User: The surface this binder covers is a helical patch on a superoxide dismutase from Bacteroidota, with exposed nonpolar side chains flanked by polar and charged ones.

Target: MKKSLFFGIVIMIGFALKSYSHCEVPCGIYNDELRIAMLYEHFTTIEKAMNQISEMSDGSDKNYNQIVRWITTKDDHANEIQHIASQYFLTQRIKLPESSEGAAFEKYNRELALLHQIIVYAMKTKQTTDVKYVEKLRTSLKAFEDSYFEGQHRHKIQPDDH

Starting minibinder: SKLAQVRGRVEQLEQQVADAIAAGLGPLVKERVMEQQKAEVAELNDQLDGLRIANGGRDKAADAEIEDLQKRLAELLIRINQNW

Modelled complex:
């Protein structure tokens, strides 16, 4: 009994540790693609929340419990977008250019502006249910993604487990 | 009663939100206060939903008050977000 439970626990712990210890840190571009995918999923969730809030608010039978929950969800996902854009990309991935001119400098400035747009549009999604701000998020992220991954080999985010 | 305690807490939060808006808080303090207030809204909504489930439809007056309080919590979230 103890031996079987301990063996089962060791197998599960060993599997998780094997994933971390032998792949200490995924390569930077794989982590980047993971964050991009997370951002698109946040946009989808915010859009769904916006539509749910609008539908419930326009109906004659308002479900205020669910309206509070959908507003809370929308706010939380918008906060996660701002966190990824600021703490991951702006802080860790966008490097200072070596000079203040030329193509590398222009790419740097463009990517800063796009990340700031993403932060601002995410804030706007907390203030309204107008899905145009989710459209603006998708447009800005697509432009950022195209610039950031230009000339890089793209990794798959995660295998489909089906 | 538990509903009376939650009602008092909602009223207190409404006053705290109004006071924070009137104070014109600086950016960092404002963000922390707003996130704390939104977390309290979510907590109070969970407690109200739990009370509604526990009532099981046996107390229509309590259910009507719970719905009113949840409406006020939704209005608080909108107001907090508009203050950003």
């Amino acid at each position: 009994m103890k031996k079987s439970l301990f063996f089962g626990i060791v197998i599960m712990i060993g599997f998780a540790l094997k994933s971390y210890s032998h792949c200490e840190v995924p390569c930077g571009i794989y982590n980047d693609e993971l964050r991009i995918a997370m951002l698109y999923e946040h946009f989808t969730t915010i859009e769904k929340a916006m539509n749910q809030i609008s539908e419930m608010s326009d109906g004659s039978d308002k479900n205020y419990n669910q309206i509070v929950r959908w507003i809370t969800t929308k706010d939380d996902h918008a906060n996660e977008i701002q966190h990824i854009a600021s703490q991951y990309f702006l802080t860790q991935r966008i490097k200072l250019p070596e000079s203040s001119e030329g193509a590398a400098f222009e790419k740097y400035n463009r990517e800063l502006a796009l990340l700031h747009q993403i932060i601002v549009y995410a804030m706007k999604t907390k203030q309204t249910t107008d899905v145009k701000y989710v459209e603006k998020l998708r447009t800005s992220l697509k432009a950022f993604e195209d610039s950031y991954f230009e000339g890089q080999h793209r990794h798959k985010i995660q295998p489909d487990d089906h | 009663s538990k509903l009376a305690q939650v009602r008092g807490r909602v009223e207190q939060l409404e006053q705290q939100v109004a006071d924070a808006i009137a104070a014109g808080l600086g950016p960092l303090v404002k963000e922390r206060v707003m996130e704390q207030q939104k977390a309290e809204v979510a907590e109070l909504n969970d407690q109200l939903d739990g009370l509604r489930i526990a009532n099981g439809g046996r107390d229509k007056a309590a259910d009507a008050e719970i719905e009113d309080l949840q409406k006020r919590l939704a209005e608080l979230l909108i107001r907090i977000n508009q203050n950003w």

How do they meet?

Advisor: The binder's second and third helices cover the target's Tyr64, Val68 and Ile71, with polar contacts to its Asn65, Arg69, Asp75 and Lys126. All structures and outcomes here are computational estimates, not measurements.

User: As a first step, is A74S a downgrade?

Advisor: Yes, a large predicted downgrade. In the binder's third helix, Ala74 only grazes the target's Ile67, Val68 and Ile71. Serine adds little contact and probably strands a hydroxyl in nonpolar surroundings.

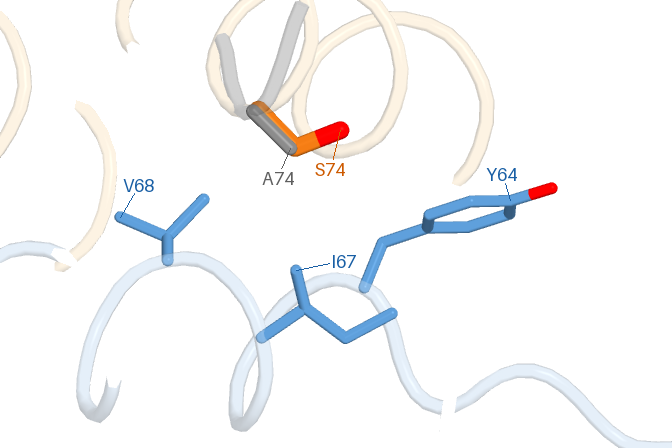
A74S near the target's Tyr64, Ile67 and Val68, with the old side chain gray, the new one orange and target residues blue. Dashes in these pictures mark polar contacts in a single prediction; only those that persist from model to model count as bonds in the text.

User: Is N45M harmful or helpful to the complex?

Advisor: Harmful, by prediction. Asn45, in the binder's second helix, hydrogen-bonds to the backbone and side chain of the target's Asn65. Methionine lies against the target's Tyr64, Asn65 and Val68, but apparently that cannot replace those bonds. The binder's Asp49 also loses its salt bridge to the target's Arg69.

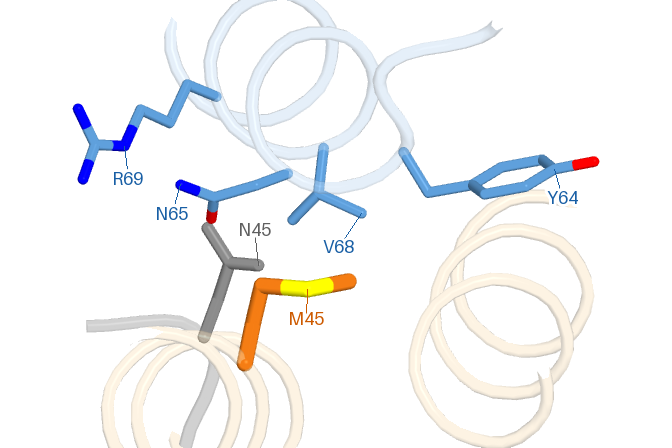
N45M with the target's Tyr64, Asn65, Val68 and Arg69.

User: Evaluate the effect of A74M on affinity.

Advisor: Predicted affinity increases, making this the running best. Methionine settles against the target's Tyr64 and Ile67, probably burying nonpolar surface that alanine leaves uncovered.

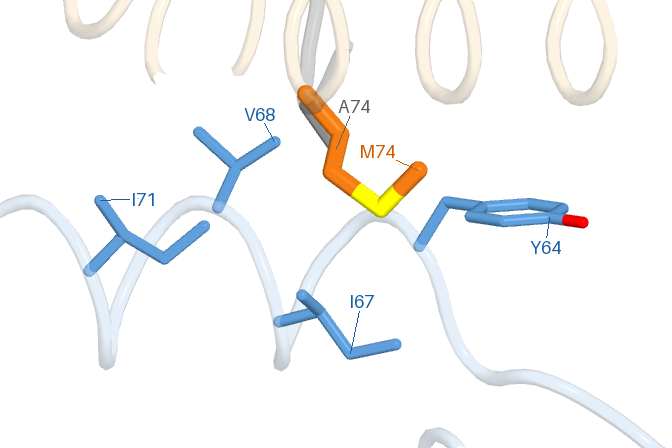
A74M with the target's Tyr64, Ile67, Val68 and Ile71.

User: Give me a call on G26S: keep, cut, or indifferent?

Advisor: Indifferent; predicted binding is flat. Neither residue at this binder loop position holds any contact with the target, and glycine stays.

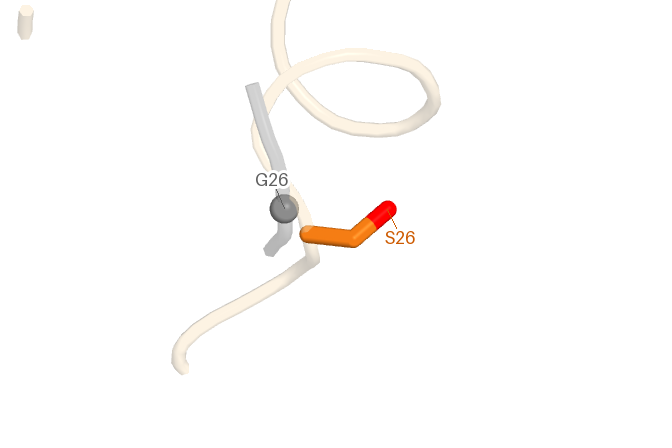
G26S, with no target residue close enough to draw.

User: Would E67Q be a downgrade from the running best?

Advisor: No, essentially a lateral move in the predictions. Both side chains rest on the target's Tyr64 from the third helix. Glutamine adds a hydrogen bond to the backbone of the target's Lys62 without evident benefit, so glutamate stays.

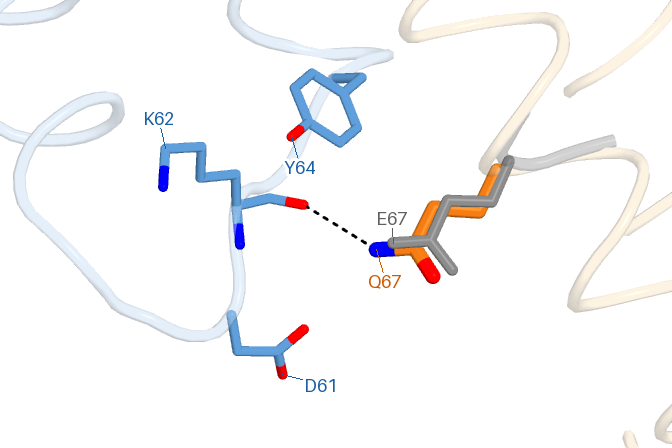
E67Q with the target's Asp61, Lys62 and Tyr64.

User: Does L77P help or harm?

Advisor: It is predicted to harm badly. The binder's Leu77 covers the target's Val68 and Ile71, and with proline no reliable complex emerges. Proline likely both removes that packing and distorts the third helix.

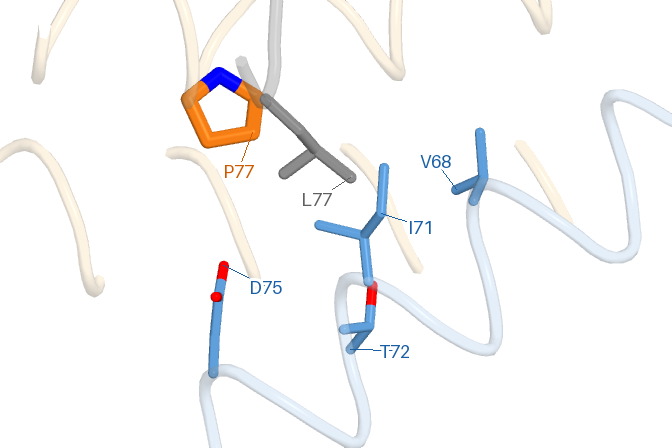
L77P laid onto the earlier pose, with the target's Val68, Ile71, Thr72 and Asp75.

User: What does E40T/N45S/M74L do to affinity?

Advisor: Computed affinity increases, and all three mutations enter the running best. Leu74 retains methionine's contacts and adds the target's Val68. Ser45 still hydrogen-bonds to the target's Asn65, now joined by the binder's Asp46, although the binder's Asp49 loses its salt bridge. Position 40, in the second helix, stays clear of the target. No single mutation can be credited.

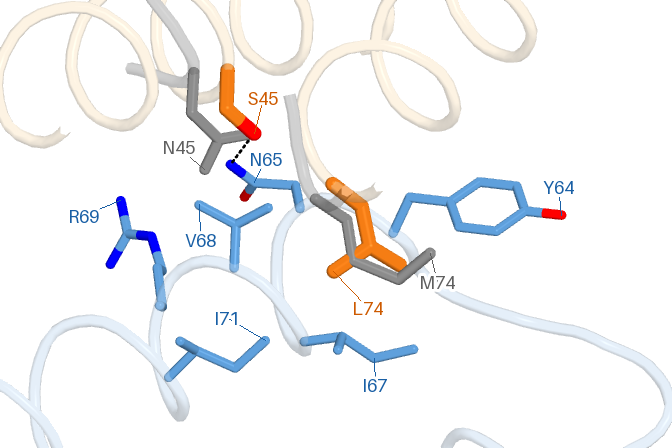
M74L and N45S with the target's Tyr64, Asn65, Ile67, Val68, Arg69 and Ile71.

User: Keep or cut D49E?

Advisor: Indifferent; modelled binding is flat. Either acid leans on the target's Asn65 from the second helix, and the extra length finds no new partner. Aspartate stays.

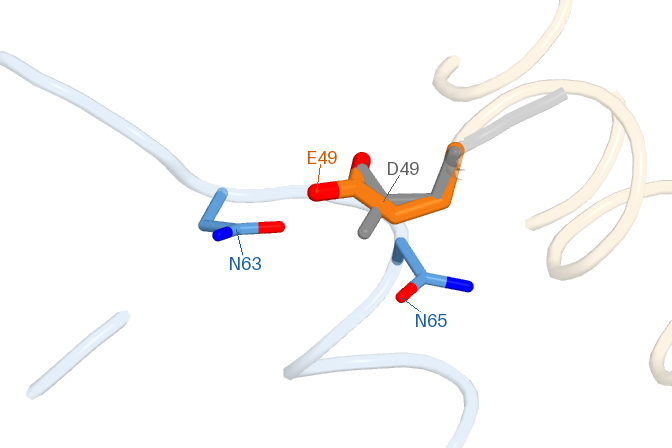
D49E with the target's Asn63 and Asn65.

User: On this new background, is E67Q a downgrade?

Advisor: No, again a predicted lateral move, and it is not adopted. Glutamine simply lies against the target's Tyr64 as glutamate does, suggesting that the negative charge is dispensable.

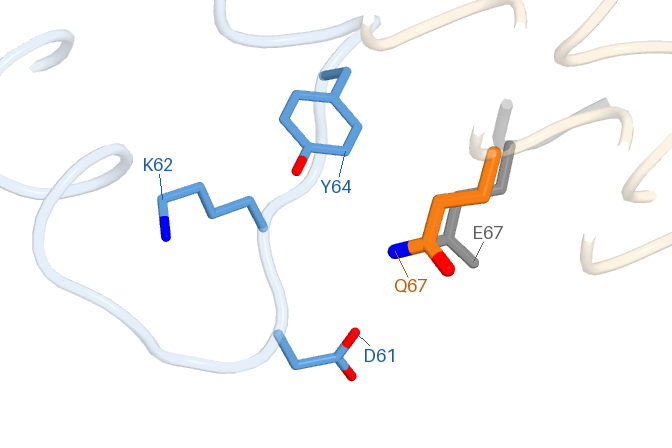
E67Q with the target's Asp61, Lys62 and Tyr64.

User: Is E67R/L74I/N81T helpful or harmful?

Advisor: Very harmful, as modelled. Asn81, late in the binder's third helix, hydrogen-bonds to the target's Asp75, Lys126 backbone and Gln127; the shorter threonine hardly reaches them. Arg67 only brushes the target's Tyr64, and Ile74 loses the target's Val68. Any of these losses could contribute.

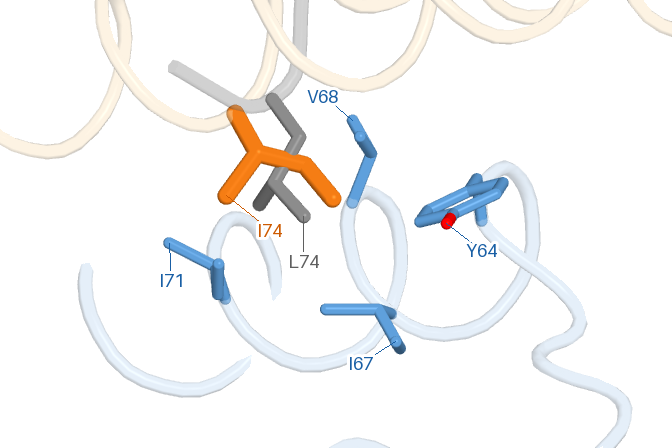
L74I with the target's Tyr64, Ile67, Val68 and Ile71.

User: Evaluate A42V for affinity.

Advisor: No discernible effect is predicted. In the second helix, Ala42 skims the target's Val68 and Thr72, while valine meets its Arg69. Nonpolar bulk beside that charged residue seems to earn little, so alanine stays.

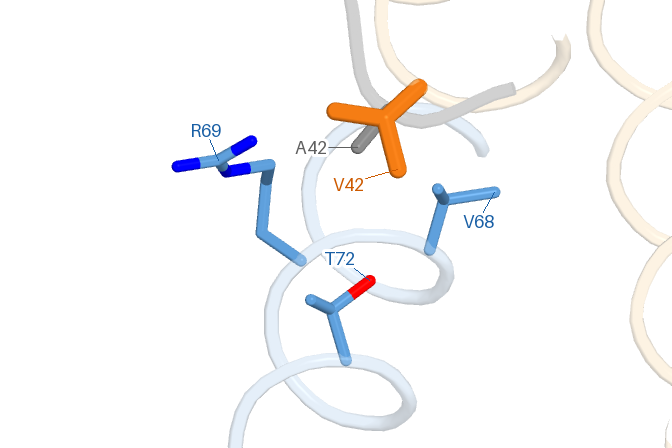
A42V with the target's Val68, Arg69 and Thr72.

User: What is your call on K71G?

Advisor: Cut; predicted binding worsens sharply, with no dependable docking. The binder's Lys71 lies against the target's Tyr64, probably through its hydrocarbon stem. Glycine removes that contact and may loosen the third helix.

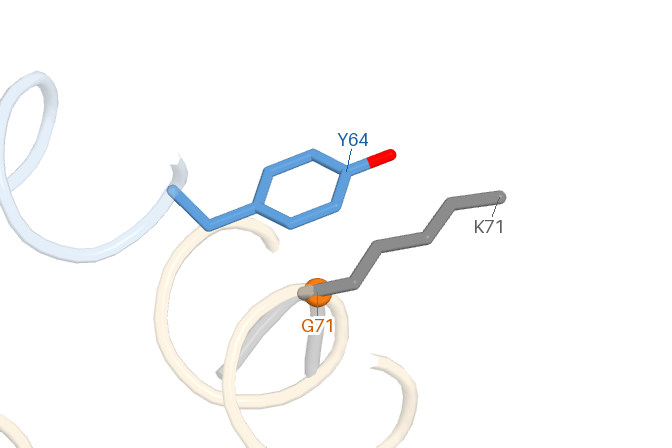
K71G laid onto the earlier pose, with the target's Tyr64.

User: Should S45D/D49V/E67Q count as a downgrade?

Advisor: Yes, a large predicted one, with no trustworthy structure to inspect. Gln67 is neutral alone, so suspicion falls on the two binder positions facing the target's Asn65. Asp45 may be unable to reproduce serine's bonding, and valine suits helices poorly, but their effects cannot be separated.

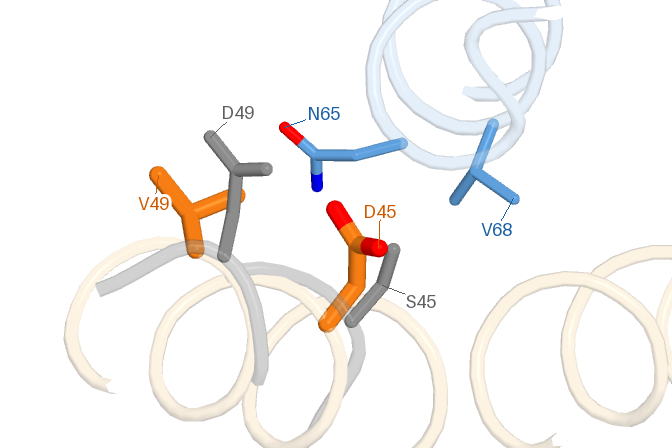
S45D and D49V laid onto the earlier pose, with the target's Asn65 and Val68.

User: Does S45T/D49E/K71Y harm or help the complex?

Advisor: It harms the predicted complex. Thr45 touches the target's Asn65 and Val68, but the hydrogen bonds to Asn65 from binder positions 45 and 46 disappear. Glu49 is neutral alone and Tyr71 still meets the target's Tyr64, so the lost bonds are a plausible cause, though tyrosine may contribute.

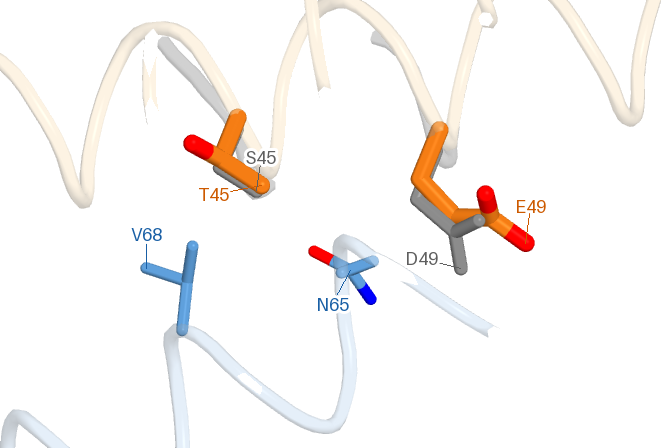
S45T and D49E with the target's Asn65 and Val68.

User: How does K38L/A42L/L77P affect affinity?

Advisor: Expected affinity decreases steeply, and the binder's placement becomes uncertain. Leu38 cannot form the salt bridge that Lys38, in the second helix, makes with the target's Asp75. However, Pro77 is already very damaging alone in an earlier design, so this says little about either leucine.

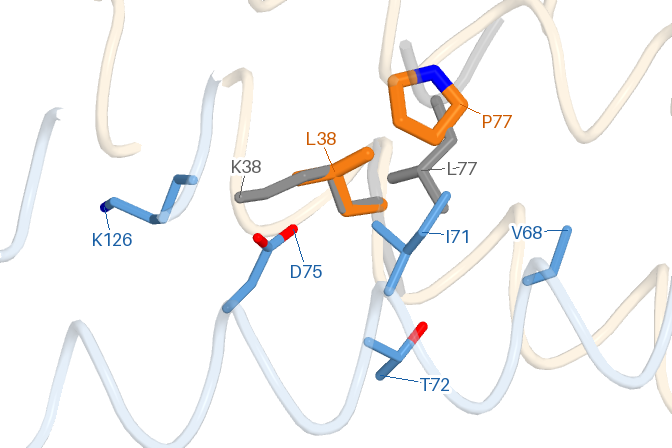
L77P and K38L laid onto the earlier pose, with the target's Val68, Ile71, Thr72, Asp75 and Lys126.

User: Keep, cut, or indifferent on D49R/L74G/N81S?

Advisor: Cut; computed binding is far worse, with no convincing arrangement. Gly74 removes the side chain covering the target's nonpolar patch, Ser81 is probably too short for asparagine's bonds, and Arg49 puts positive charge near the target's Arg69. Their shares of the loss are unknown.

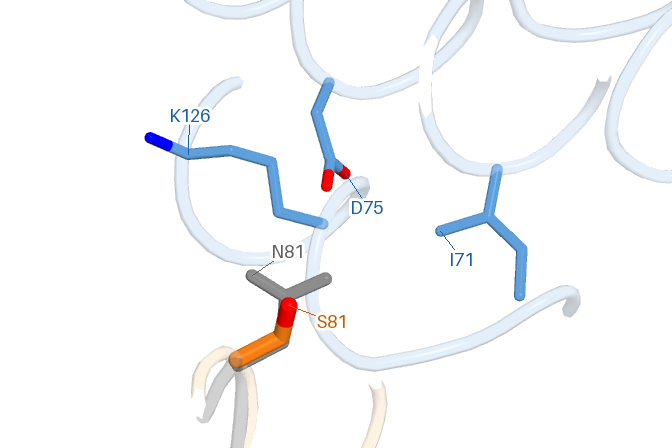
N81S laid onto the earlier pose, with the target's Ile71, Asp75 and Lys126.

User: Is E35V/E67K/L74I a downgrade?

Advisor: Yes, a large downgrade by prediction. Ile74 again misses the target's Val68, and binder residues 45 and 46 each lose a hydrogen bond to its Asn65. Lys67 still meets the target's Tyr64, while Val35, in the second helix, gives up only a faint contact with its Asn79. Isoleucine's branching near the backbone may fit poorly, but both designs containing it also make binder position 67 positive.

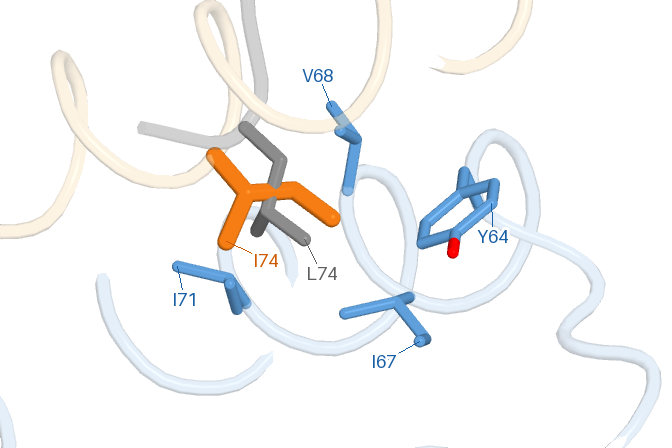
L74I with the target's Tyr64, Ile67, Val68 and Ile71.

User: Is D49Y/E67R/L74Q harmful or helpful?

Advisor: Strongly harmful in the predictions, with no reliable bound structure. Gln74 brings a polar amide to the target's nonpolar patch, a likely cost given the serine result there. Bulky Tyr49 beside the target's Asn65 and Arg67 beside its Tyr64 may add to it.

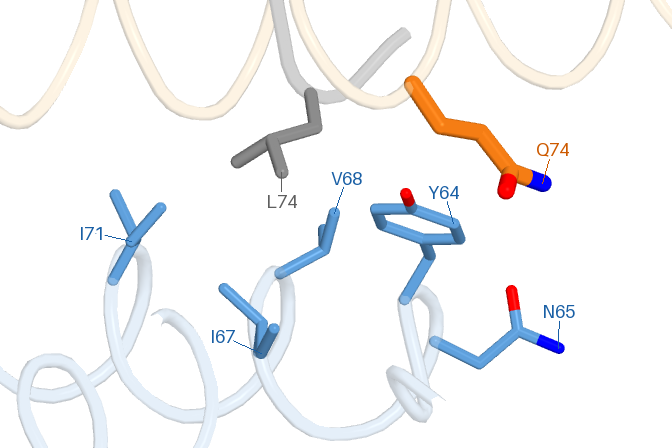
L74Q laid onto the earlier pose, with the target's Tyr64, Asn65, Ile67, Val68 and Ile71.

User: Which design is best overall, and what does this target want?

Advisor: The best carries E40T/N45S/A74L relative to the start and is predicted to bind far better, with a confidently modelled interface.

Final sequence: SKLAQVRGRVEQLEQQVADAIAAGLGPLVKERVMEQQKATVAELSDQLDGLRIANGGRDKAADAEIEDLQKRLLELLIRINQNW

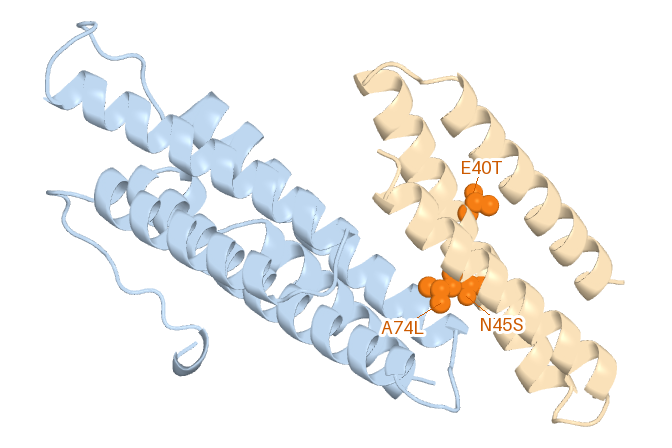
The whole final complex, with the target pale blue, the binder pale orange and side chains that differ from the start as orange spheres.

The predictions favor nonpolar cover for the target's Tyr64, Ile67, Val68 and Ile71, supplied by leucine or methionine at binder position 74 and leucine at 77. Long side chains at binder positions 67 and 71 add cover for the target's Tyr64.

Around that core, they favor serine or asparagine at binder position 45, hydrogen-bonding to the target's Asn65. The best design also retains Asn81 and Lys38 against the target's Asp75, and Asp46 against its Arg69, though none is changed alone. Binder positions 26, 42, 49 and 67 tolerate the modest single changes tried.

The predictions argue against proline or glycine in the third helix's contact face, serine at binder position 74, and trading the hydrogen bonds at 45 for bulk. Isoleucine or glutamine at 74 and positive charge at 67 also look risky, but only on the evidence of combined mutations.